Designing an antibody against a Bacteroidota S1 domain protein

The target is a Bacteroidota protein annotated as conserved virulence factor B first S1 domain-containing protein, and the sequence used here may be a single domain of it. The binder is an antibody Fv, made of a heavy and a light variable domain.

Target sequence: MEIGKTNRLKAARTTEFGFFLVDEEGNEVLLPNAYVSEELKLDDEIDVFIYRDSENRIVATTLKPYVELEEFAYLKVNQVNKFGAFLDWGLLKDLMVPFSEQNERMEEGNSYVIFMFMDESS

Starting design: VH: QVQLQQSGAEVKKPGESLKISCKGSGYSFTEFFIGWVRQMPGKGLEWMGIIVLERSKTRYSPSFQGQVTISADKSISTAYMQWSSLKASDTAMYYCARVGVISWSKNVIIIDGAFDIWGQGTMVTVSS VL: DIQMTQSPSTLSASVGDRVTITCRASQSKDIELAWYQQKPGKAPKLLIYQTSKLASGVPSRFSGSESGTEFTLTISSLQPDDFATYYCQQYTVIPWTFGQGTKLEIK

A model of the two together, with the target as the first chain:
Amino acid sequence: MEIGKTNRLKAARTTEFGFFLVDEEGNEVLLPNAYVSEELKLDDEIDVFIYRDSENRIVATTLKPYVELEEFAYLKVNQVNKFGAFLDWGLLKDLMVPFSEQNERMEEGNSYVIFMFMDESS
Amino acid sequence: QVQLQQSGAEVKKPGESLKISCKGSGYSFTEFFIGWVRQMPGKGLEWMGIIVLERSKTRYSPSFQGQVTISADKSISTAYMQWSSLKASDTAMYYCARVGVISWSKNVIIIDGAFDIWGQGTMVTVSS
Amino acid sequence: DIQMTQSPSTLSASVGDRVTITCRASQSKDIELAWYQQKPGKAPKLLIYQTSKLASGVPSRFSGSESGTEFTLTISSLQPDDFATYYCQQYTVIPWTFGQGTKLEIK
Repeated sequence: MEIGKTNRLKAARTTEFGFFLVDEEGNEVLLPNAYVSEELKLDDEIDVFIYRDSENRIVATTLKPYVELEEFAYLKVNQVNKFGAFLDWGLLKDLMVPFSEQNERMEEGNSYVIFMFMDESS
Repeated sequence: QVQLQQSGAEVKKPGESLKISCKGSGYSFTEFFIGWVRQMPGKGLEWMGIIVLERSKTRYSPSFQGQVTISADKSISTAYMQWSSLKASDTAMYYCARVGVISWSKNVIIIDGAFDIWGQGTMVTVSS
Repeated sequence: DIQMTQSPSTLSASVGDRVTITCRASQSKDIELAWYQQKPGKAPKLLIYQTSKLASGVPSRFSGSESGTEFTLTISSLQPDDFATYYCQQYTVIPWTFGQGTKLEIK
């Protein structure tokens, strides 16, 4: 499975937290209950976006972000707080850009051209 | 002291290959992007494409897709544009330019898209 | 693709004049825009980025603004050094695109 992209995965098992989806190599990812439709059954194949959450865990969503890995997009800053700027990329939680990583301060309400990538140093 | 230094002028015949260079100095080369701009004699500016240096990811204007190859050698802070078979209509000034970057984060680069630093240009003349 | 249409193609003006150059986007979308100045035989120079922000070292007589799909570069009091060709560029949507240019000439 490819983190930062849409993947087609199979629903392998259920838990109290949602469905675990599996790729052809046996790697698993959680699709949380918030995204599980009433029609989803074991062995169904579904398209999900795979990303790292704020706790650095790999999770799946059925929501479609405005940008995937290695794409450009134009994203709005929803808020700025003491930690950084928070960009609306179409998911439930915003994409955070810390102050320590900004050459110029990003402003709340402004939109910016971005390029999405995966830092391989993890 | 930040600059882009381009290779010298070229005089070529139709059908010949060519690779021109753009060397960055005075800054962290791979933390920015390099774009390429064509200017035909007496004409305006045309965006040809861009390379995201850290990831070696390229995007081309549809007008230039399949016509040129944009590449880079990060170890020597140099971007390239290459033609496999030049045409007389390729006669032009070719600029490389740096794309401004507002921020780097773990998963995203925030750019302003503006070309803040330009190379001096490489004149390419293709005539039979 | 977003096309940028510049007007006028050529503008004659005198030192001290207030001049405006316009770019119009082909689509009604949020657009990030840059303005460049180019003198004969020289590389372009960035004047304005993010539609209205002045690039480093650019005199305050230059300003950028927008209204709908129209973007304007204004020179409040033209100086001799300002006679050049001006280009707008959108960089919100790939492919990025330039306007065709406006040549500002001495009257």

Numbering runs sequentially along each chain, with no antibody numbering scheme. Binder residues are marked heavy or light, and residues with no chain name belong to the target.

The site centres on the target strand from S111 to M116 and the loop that follows it, F117 to E120. It also takes in E70, F72 and Y74 on another strand, and the mostly polar stretch from E101 to M106. In the starting design, the long CDR-H3 loop makes backbone hydrogen bonds across this site, while CDR-H1, CDR-H2 and the light chain rest against its aromatic rings. All structures and outcomes described here are computed predictions that have not been tested experimentally.

1. Introducing heavy S105H into CDR-H3 lowers the binder's predicted affinity for the target. The serine only grazes V97, P98, E101 and F117, whereas the histidine ring settles against P98 and E101. Nearby, heavy N107 gains contact with F117 and heavy V108 with M116. These added contacts do not explain the loss, but they show that a fuller interface need not be a better one. The serine stays.

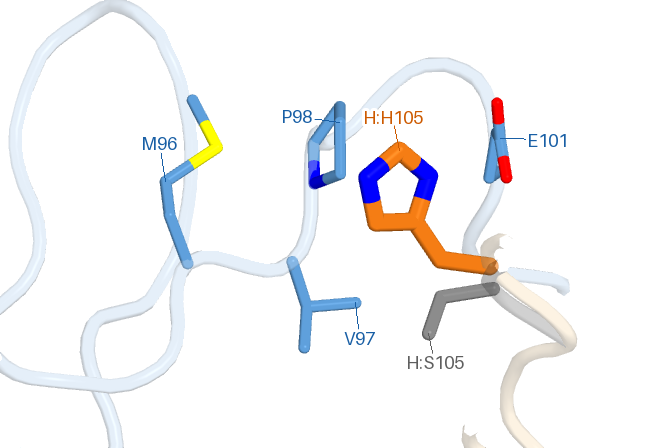
Heavy S105H beside target M96, V97, P98 and E101, with the old side chain in gray, the new one in orange and target residues in blue. Dashes in these pictures mark polar contacts in a single prediction; a bond that most other predictions lack is treated as absent in the text.

2. The heavy S105L variant probably binds the target less well than the starting design, according to the prediction. Leucine lies against V97 and E101, and other CDR-H3 residues pick up hydrophobic contacts with L87, M106 and M116. However, the backbone hydrogen bond between heavy W104 and E101 disappears, heavy S103 leaves Q102, and heavy K57 leaves E70. Making room for leucine may shift the loop at a cost that the extra packing cannot repay.

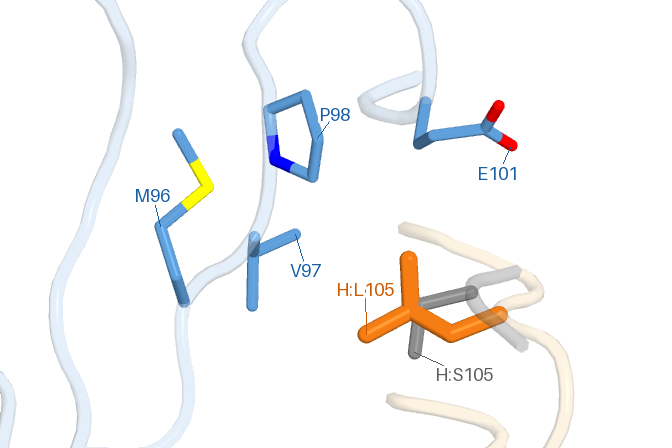
Heavy S105L with target M96, V97, P98 and E101.

3. Together, heavy S103G, S105P, N107K and I109D greatly weaken predicted binding. The variant cannot be placed on the target with confidence, so only the old contacts offer clues. Heavy S103 hydrogen-bonds to the backbone of E101, heavy N107 does so with F117, and heavy I109 lies against F115 and F117. Aspartate would bring a charge to those two rings, while glycine and proline could reshape the loop. No single swap can be blamed, and none is kept.

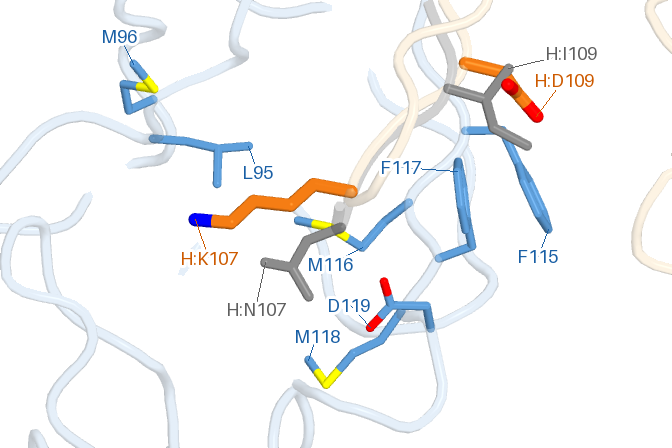
Heavy N107K and I109D with target L95, M96 and F115 through D119.

4. Combining heavy S103R, S105R and I109Y with light Q50Y likely makes a far looser binder than the best design so far, as modelled. Again there is no reliable pose to inspect. Two small serines near E101 become long, charged arginines, and the isoleucine against F115 and F117 becomes a bulky ring. Light Q50, in CDR-L2, makes only glancing contact with Y112 beforehand. Since every swap adds size, crowding is a plausible cause.

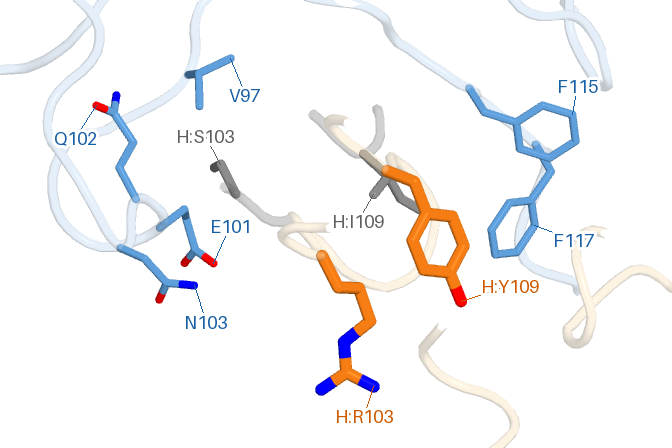
Heavy I109Y and S103R with target V97, E101, Q102, N103, F115 and F117.

5. A swap that adds positive charge to CDR-H3, heavy S105K, weakens computed binding. The lysine brushes E101, F117 and D119 without forming a salt bridge to either acid. Heavy W104 loses its packing against F117, heavy K57 loses E70, and heavy N107 trades a hydrogen bond to the backbone of F117 for one to D119. With histidine, leucine and lysine all faring worse than serine, this part of the loop seems to tolerate a larger side chain poorly, whatever its chemistry.

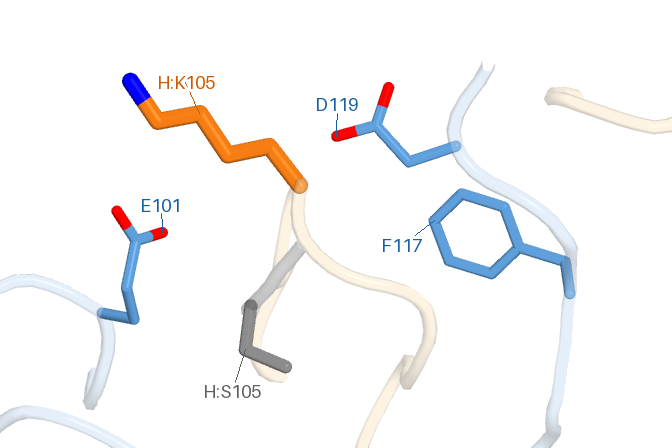
Heavy S105K with target E101, F117 and D119, the old binder overlaid on the new pose.

6. Introducing heavy I109L into the binder lowers its expected affinity. This CDR-H3 position keeps its backbone hydrogen bond with F115, but its side chain no longer packs against F115 or F117. Isoleucine and leucine contain the same atoms, with isoleucine branching one carbon nearer the backbone. That shape appears to be what fits the two rings, so hydrophobicity alone is probably not enough. The starting design remains the best design so far.

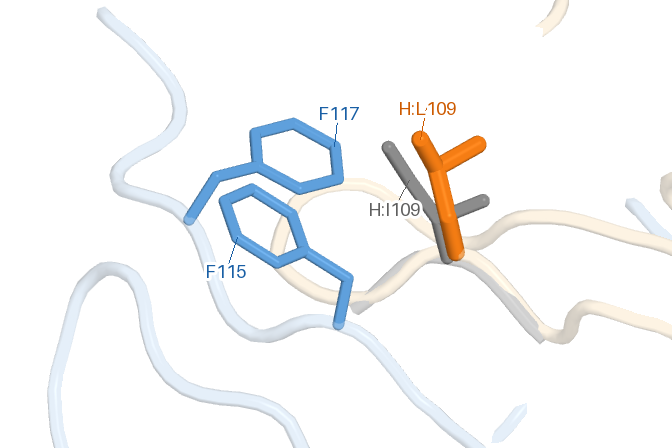
Heavy I109L with target F115 and F117.

7. The heavy I111L variant probably binds the target better, by prediction. At this CDR-H3 position, both side chains pack against F72 and V113, and the backbone hydrogen bond with V113 persists. Elsewhere, heavy V108 gains contact with M116 and heavy N107 loses a hydrogen bond to the backbone of F117. The contacts give no clear reason for the gain, though leucine may fit subtly better. The same exchange can thus have opposite effects two residues apart. Heavy I111L is carried forward.

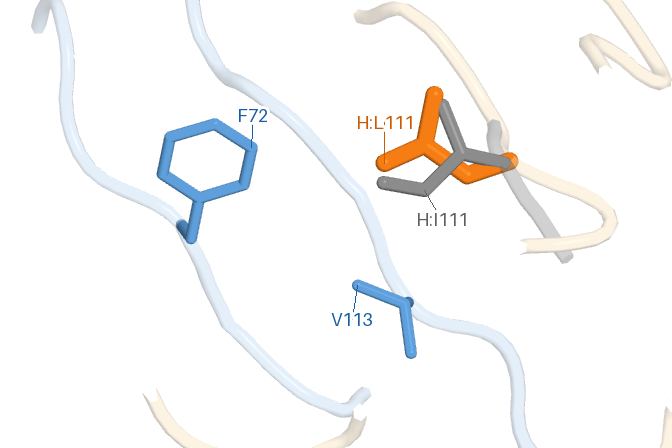
Heavy I111L with target F72 and V113.

8. Heavy F33L, S105D, I109N and L111V together sharply weaken modelled binding, leaving no trustworthy pose. In the best design so far, heavy F33 of CDR-H1 touches F72 and F115, heavy I109 touches F115 and F117, and heavy L111 touches F72 and V113. The swaps make each of these side chains smaller or more polar, and also put an acid near E101. Lost hydrophobic packing and charge repulsion could both contribute, but their effects cannot be separated. The whole set is dropped.

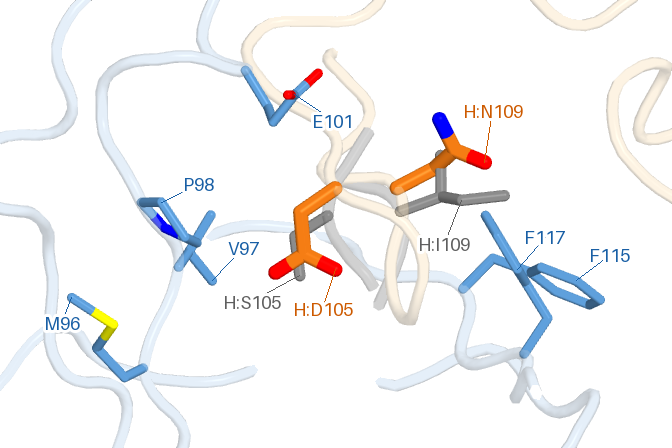
Heavy I109N and S105D with target M96, V97, P98, E101, F115 and F117.

9. Heavy S103A likely makes the antibody a tighter binder than the best design so far, as computed. Alanine gives up the serine's hydrogen bond to the backbone of E101 but stays against Q102. Meanwhile heavy K57 gains a salt bridge with E70, and heavy I102 recovers a backbone hydrogen bond with E104 also seen in the starting design. A hydroxyl must shed water to bond at an interface, so this one may offer little net benefit, and CDR-H3 may sit better without it. The alanine is kept alongside heavy L111.

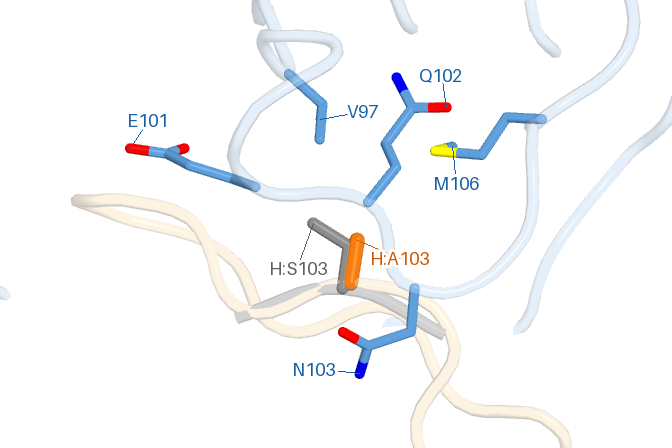
Heavy S103A with target V97, E101, Q102, N103 and M106.

10. A set spanning both chains, heavy K57V, I102L and N107R with light Y91A, strengthens predicted binding. In CDR-H2, heavy V57 still packs against E70 and F115 but cannot make the lysine's salt bridge. In CDR-H3, heavy L102 preserves the backbone bonds with N103 and E104 and the packing against E104 and Y112. Heavy R107 keeps the backbone bond with F117 and now reaches L95. Light position 91, in CDR-L3, only skims V113 with either side chain. Elsewhere, framework residue light Y49 gains a hydrogen bond and packing with E104, while heavy S105 loses a hydrogen bond to E101. This variant alone cannot show which swap helps, and all four are carried forward.

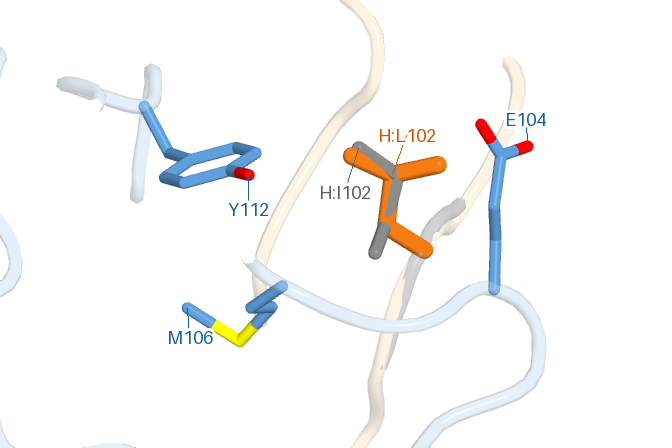
Heavy I102L with target E104, M106 and Y112.

11. Introducing heavy V101P into CDR-H3 lowers the modelled affinity. The backbone hydrogen bond to N103 survives, and the losses appear in other loops: heavy F33 comes away from F72 and F115, and heavy I50 from F72. New contacts form, including heavy R55 with F115 and heavy L111 with I114, but apparently do not compensate. Proline restricts the backbone, which may alter how the neighbouring loops meet the aromatic patch. The valine stays.

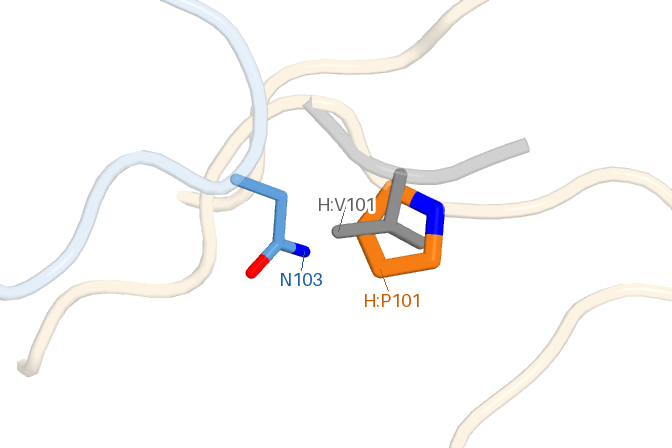
Heavy V101P with target N103.

12. The light I31L variant probably binds about as well as the best design so far, in the prediction. This CDR-L1 isoleucine lies at the fringe of Y74, and leucine makes no consistent contact with the target. Its neighbours reshuffle, with light D30 leaving Y74 as light K29 hydrogen-bonds to it and light V93 packs against it. The side chain seems too peripheral for so mild a change to matter, and the swap is not kept.

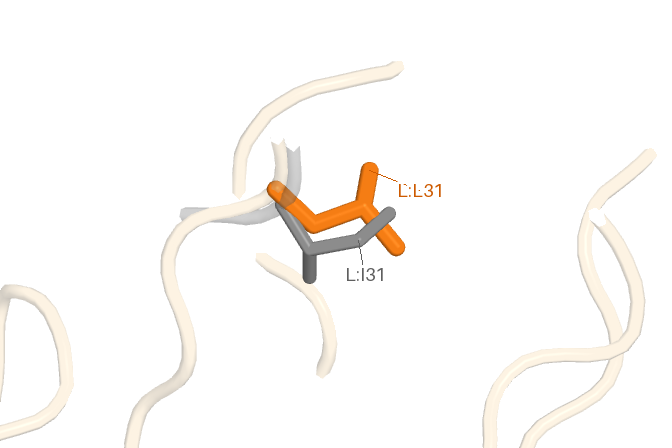
Light I31L, with the old binder overlaid on the new pose and no target residue near enough to draw.

13. Heavy V57K weakens expected binding to the target. Returning lysine to this CDR-H2 position restores the salt bridge with E70 and preserves packing against E70 and F115. However, heavy R59 loses its hydrogen bond to the backbone of E70, heavy L111 loses F72, and light D30 loses Y74. This reversal isolates one swap from variant 10 and supports keeping the valine. A compact hydrophobic group may suit the edge of F115 better, and a salt bridge can be worth little once both charges have given up water.

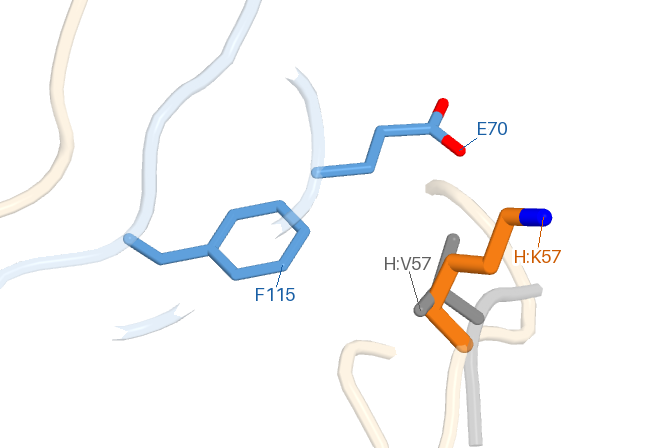
Heavy V57K with target E70 and F115.

14. Light I94A likely makes the binder neither tighter nor looser, as modelled. The CDR-L3 isoleucine rests on F72, while the shorter alanine has no lasting target contact. Heavy I50 also leaves F72, but light W96 now meets that ring and light T92 meets V113. These neighbours may make up the difference, which would explain why a visible hydrophobic contact proves dispensable. With no gain, the isoleucine is retained.

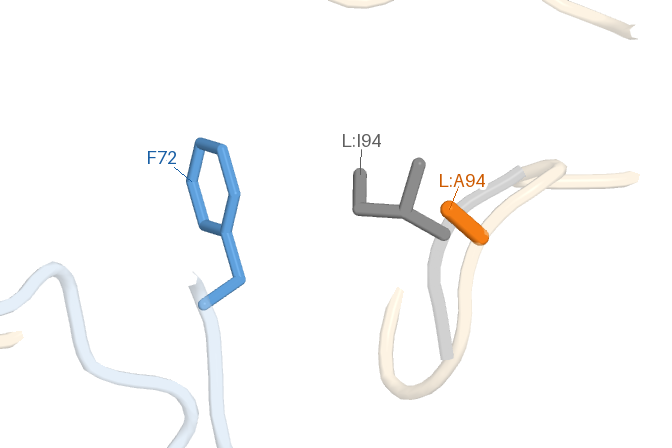
Light I94A with target F72.

15. An exchange of hydrophobic side chains in CDR-H3, heavy L102M, leaves predicted binding about as it is. Methionine maintains the backbone bonds with N103 and E104 and the packing against E104 and Y112, and it also reaches M106. Heavy R107 gains contact with M118, and light Q50 with Y112. The cost of ordering a more flexible side chain may cancel these additions. Leucine remains in the design.

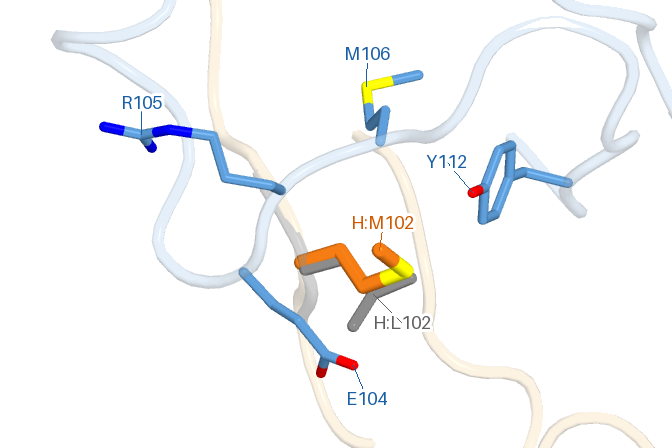
Heavy L102M with target E104, R105, M106 and Y112.

16. Introducing heavy A103S, W104R and S105T with light T92S lowers the computed affinity. Heavy S103 regains its hydrogen bond to the backbone of E101, heavy T105 adds contact with V97, and light S92 in CDR-L3 adds a hydrogen bond to Y74. Heavy R104 keeps the backbone bond with E101 but lacks the tryptophan's packing against F117. Heavy E54 and R55 also lose that ring, and heavy R59 loses its bond to E70. Uncovering F117 is a plausible cause, as is undoing the swap from variant 9, but neither is isolated here. None of these swaps is kept.

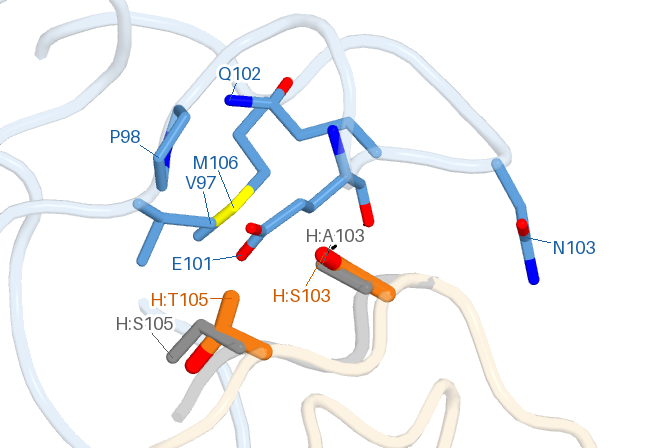
Heavy A103S and S105T with target V97, P98, E101, Q102, N103 and M106.

The best design overall is variant 10, which carries heavy K57V, I102L, S103A, N107R and I111L, plus light Y91A. It is predicted to bind far better than the starting design, and its interface is modelled with confidence.

Final design: VH: QVQLQQSGAEVKKPGESLKISCKGSGYSFTEFFIGWVRQMPGKGLEWMGIIVLERSVTRYSPSFQGQVTISADKSISTAYMQWSSLKASDTAMYYCARVGVLAWSKRVIILDGAFDIWGQGTMVTVSS VL: DIQMTQSPSTLSASVGDRVTITCRASQSKDIELAWYQQKPGKAPKLLIYQTSKLASGVPSRFSGSESGTEFTLTISSLQPDDFATYYCQQATVIPWTFGQGTKLEIK

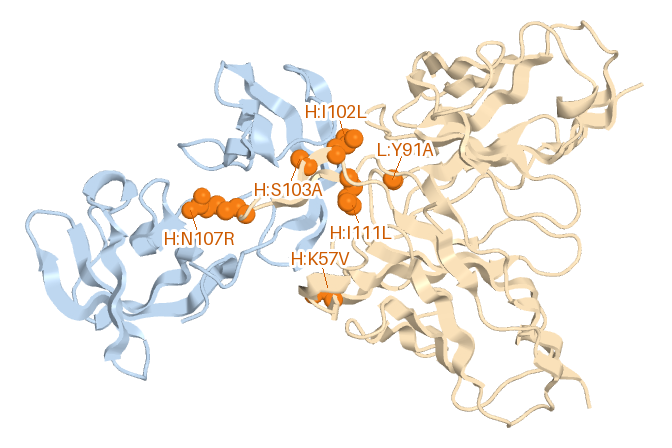
The whole final complex, with the target in pale blue, the binder in pale orange and side chains that differ from the start as orange spheres.

Against this target, the predictions favor a CDR-H3 that pairs backbone to backbone with two stretches of the site. Heavy L102 and W104 bond with E101, N103 and E104, while heavy K106, R107, I109 and L111 bond with D119, F117, F115 and V113 respectively. Between them, heavy V108 and I110 add hydrophobic packing around I114.

They also favor well-fitted hydrophobic cover for F72, F115 and F117. Single swaps support isoleucine over leucine at heavy 109, leucine over isoleucine at heavy 111, and valine over lysine at heavy 57. The aromatic heavy F33 and W104 look worth preserving too, although the evidence is indirect. Near E101 and Q102, small side chains do best, with alanine at heavy 103 and serine at heavy 105. There is more freedom at heavy 102, which accepts leucine or methionine, and at light 31 and 94.

The changes to avoid, by these predictions, are a larger side chain at heavy 105, proline at heavy 101, and combinations that put polar or charged groups in place of the hydrophobic ones facing the target's phenylalanines. An added hydrogen bond, salt bridge or packing contact should be weighed against what the rest of the interface gives up.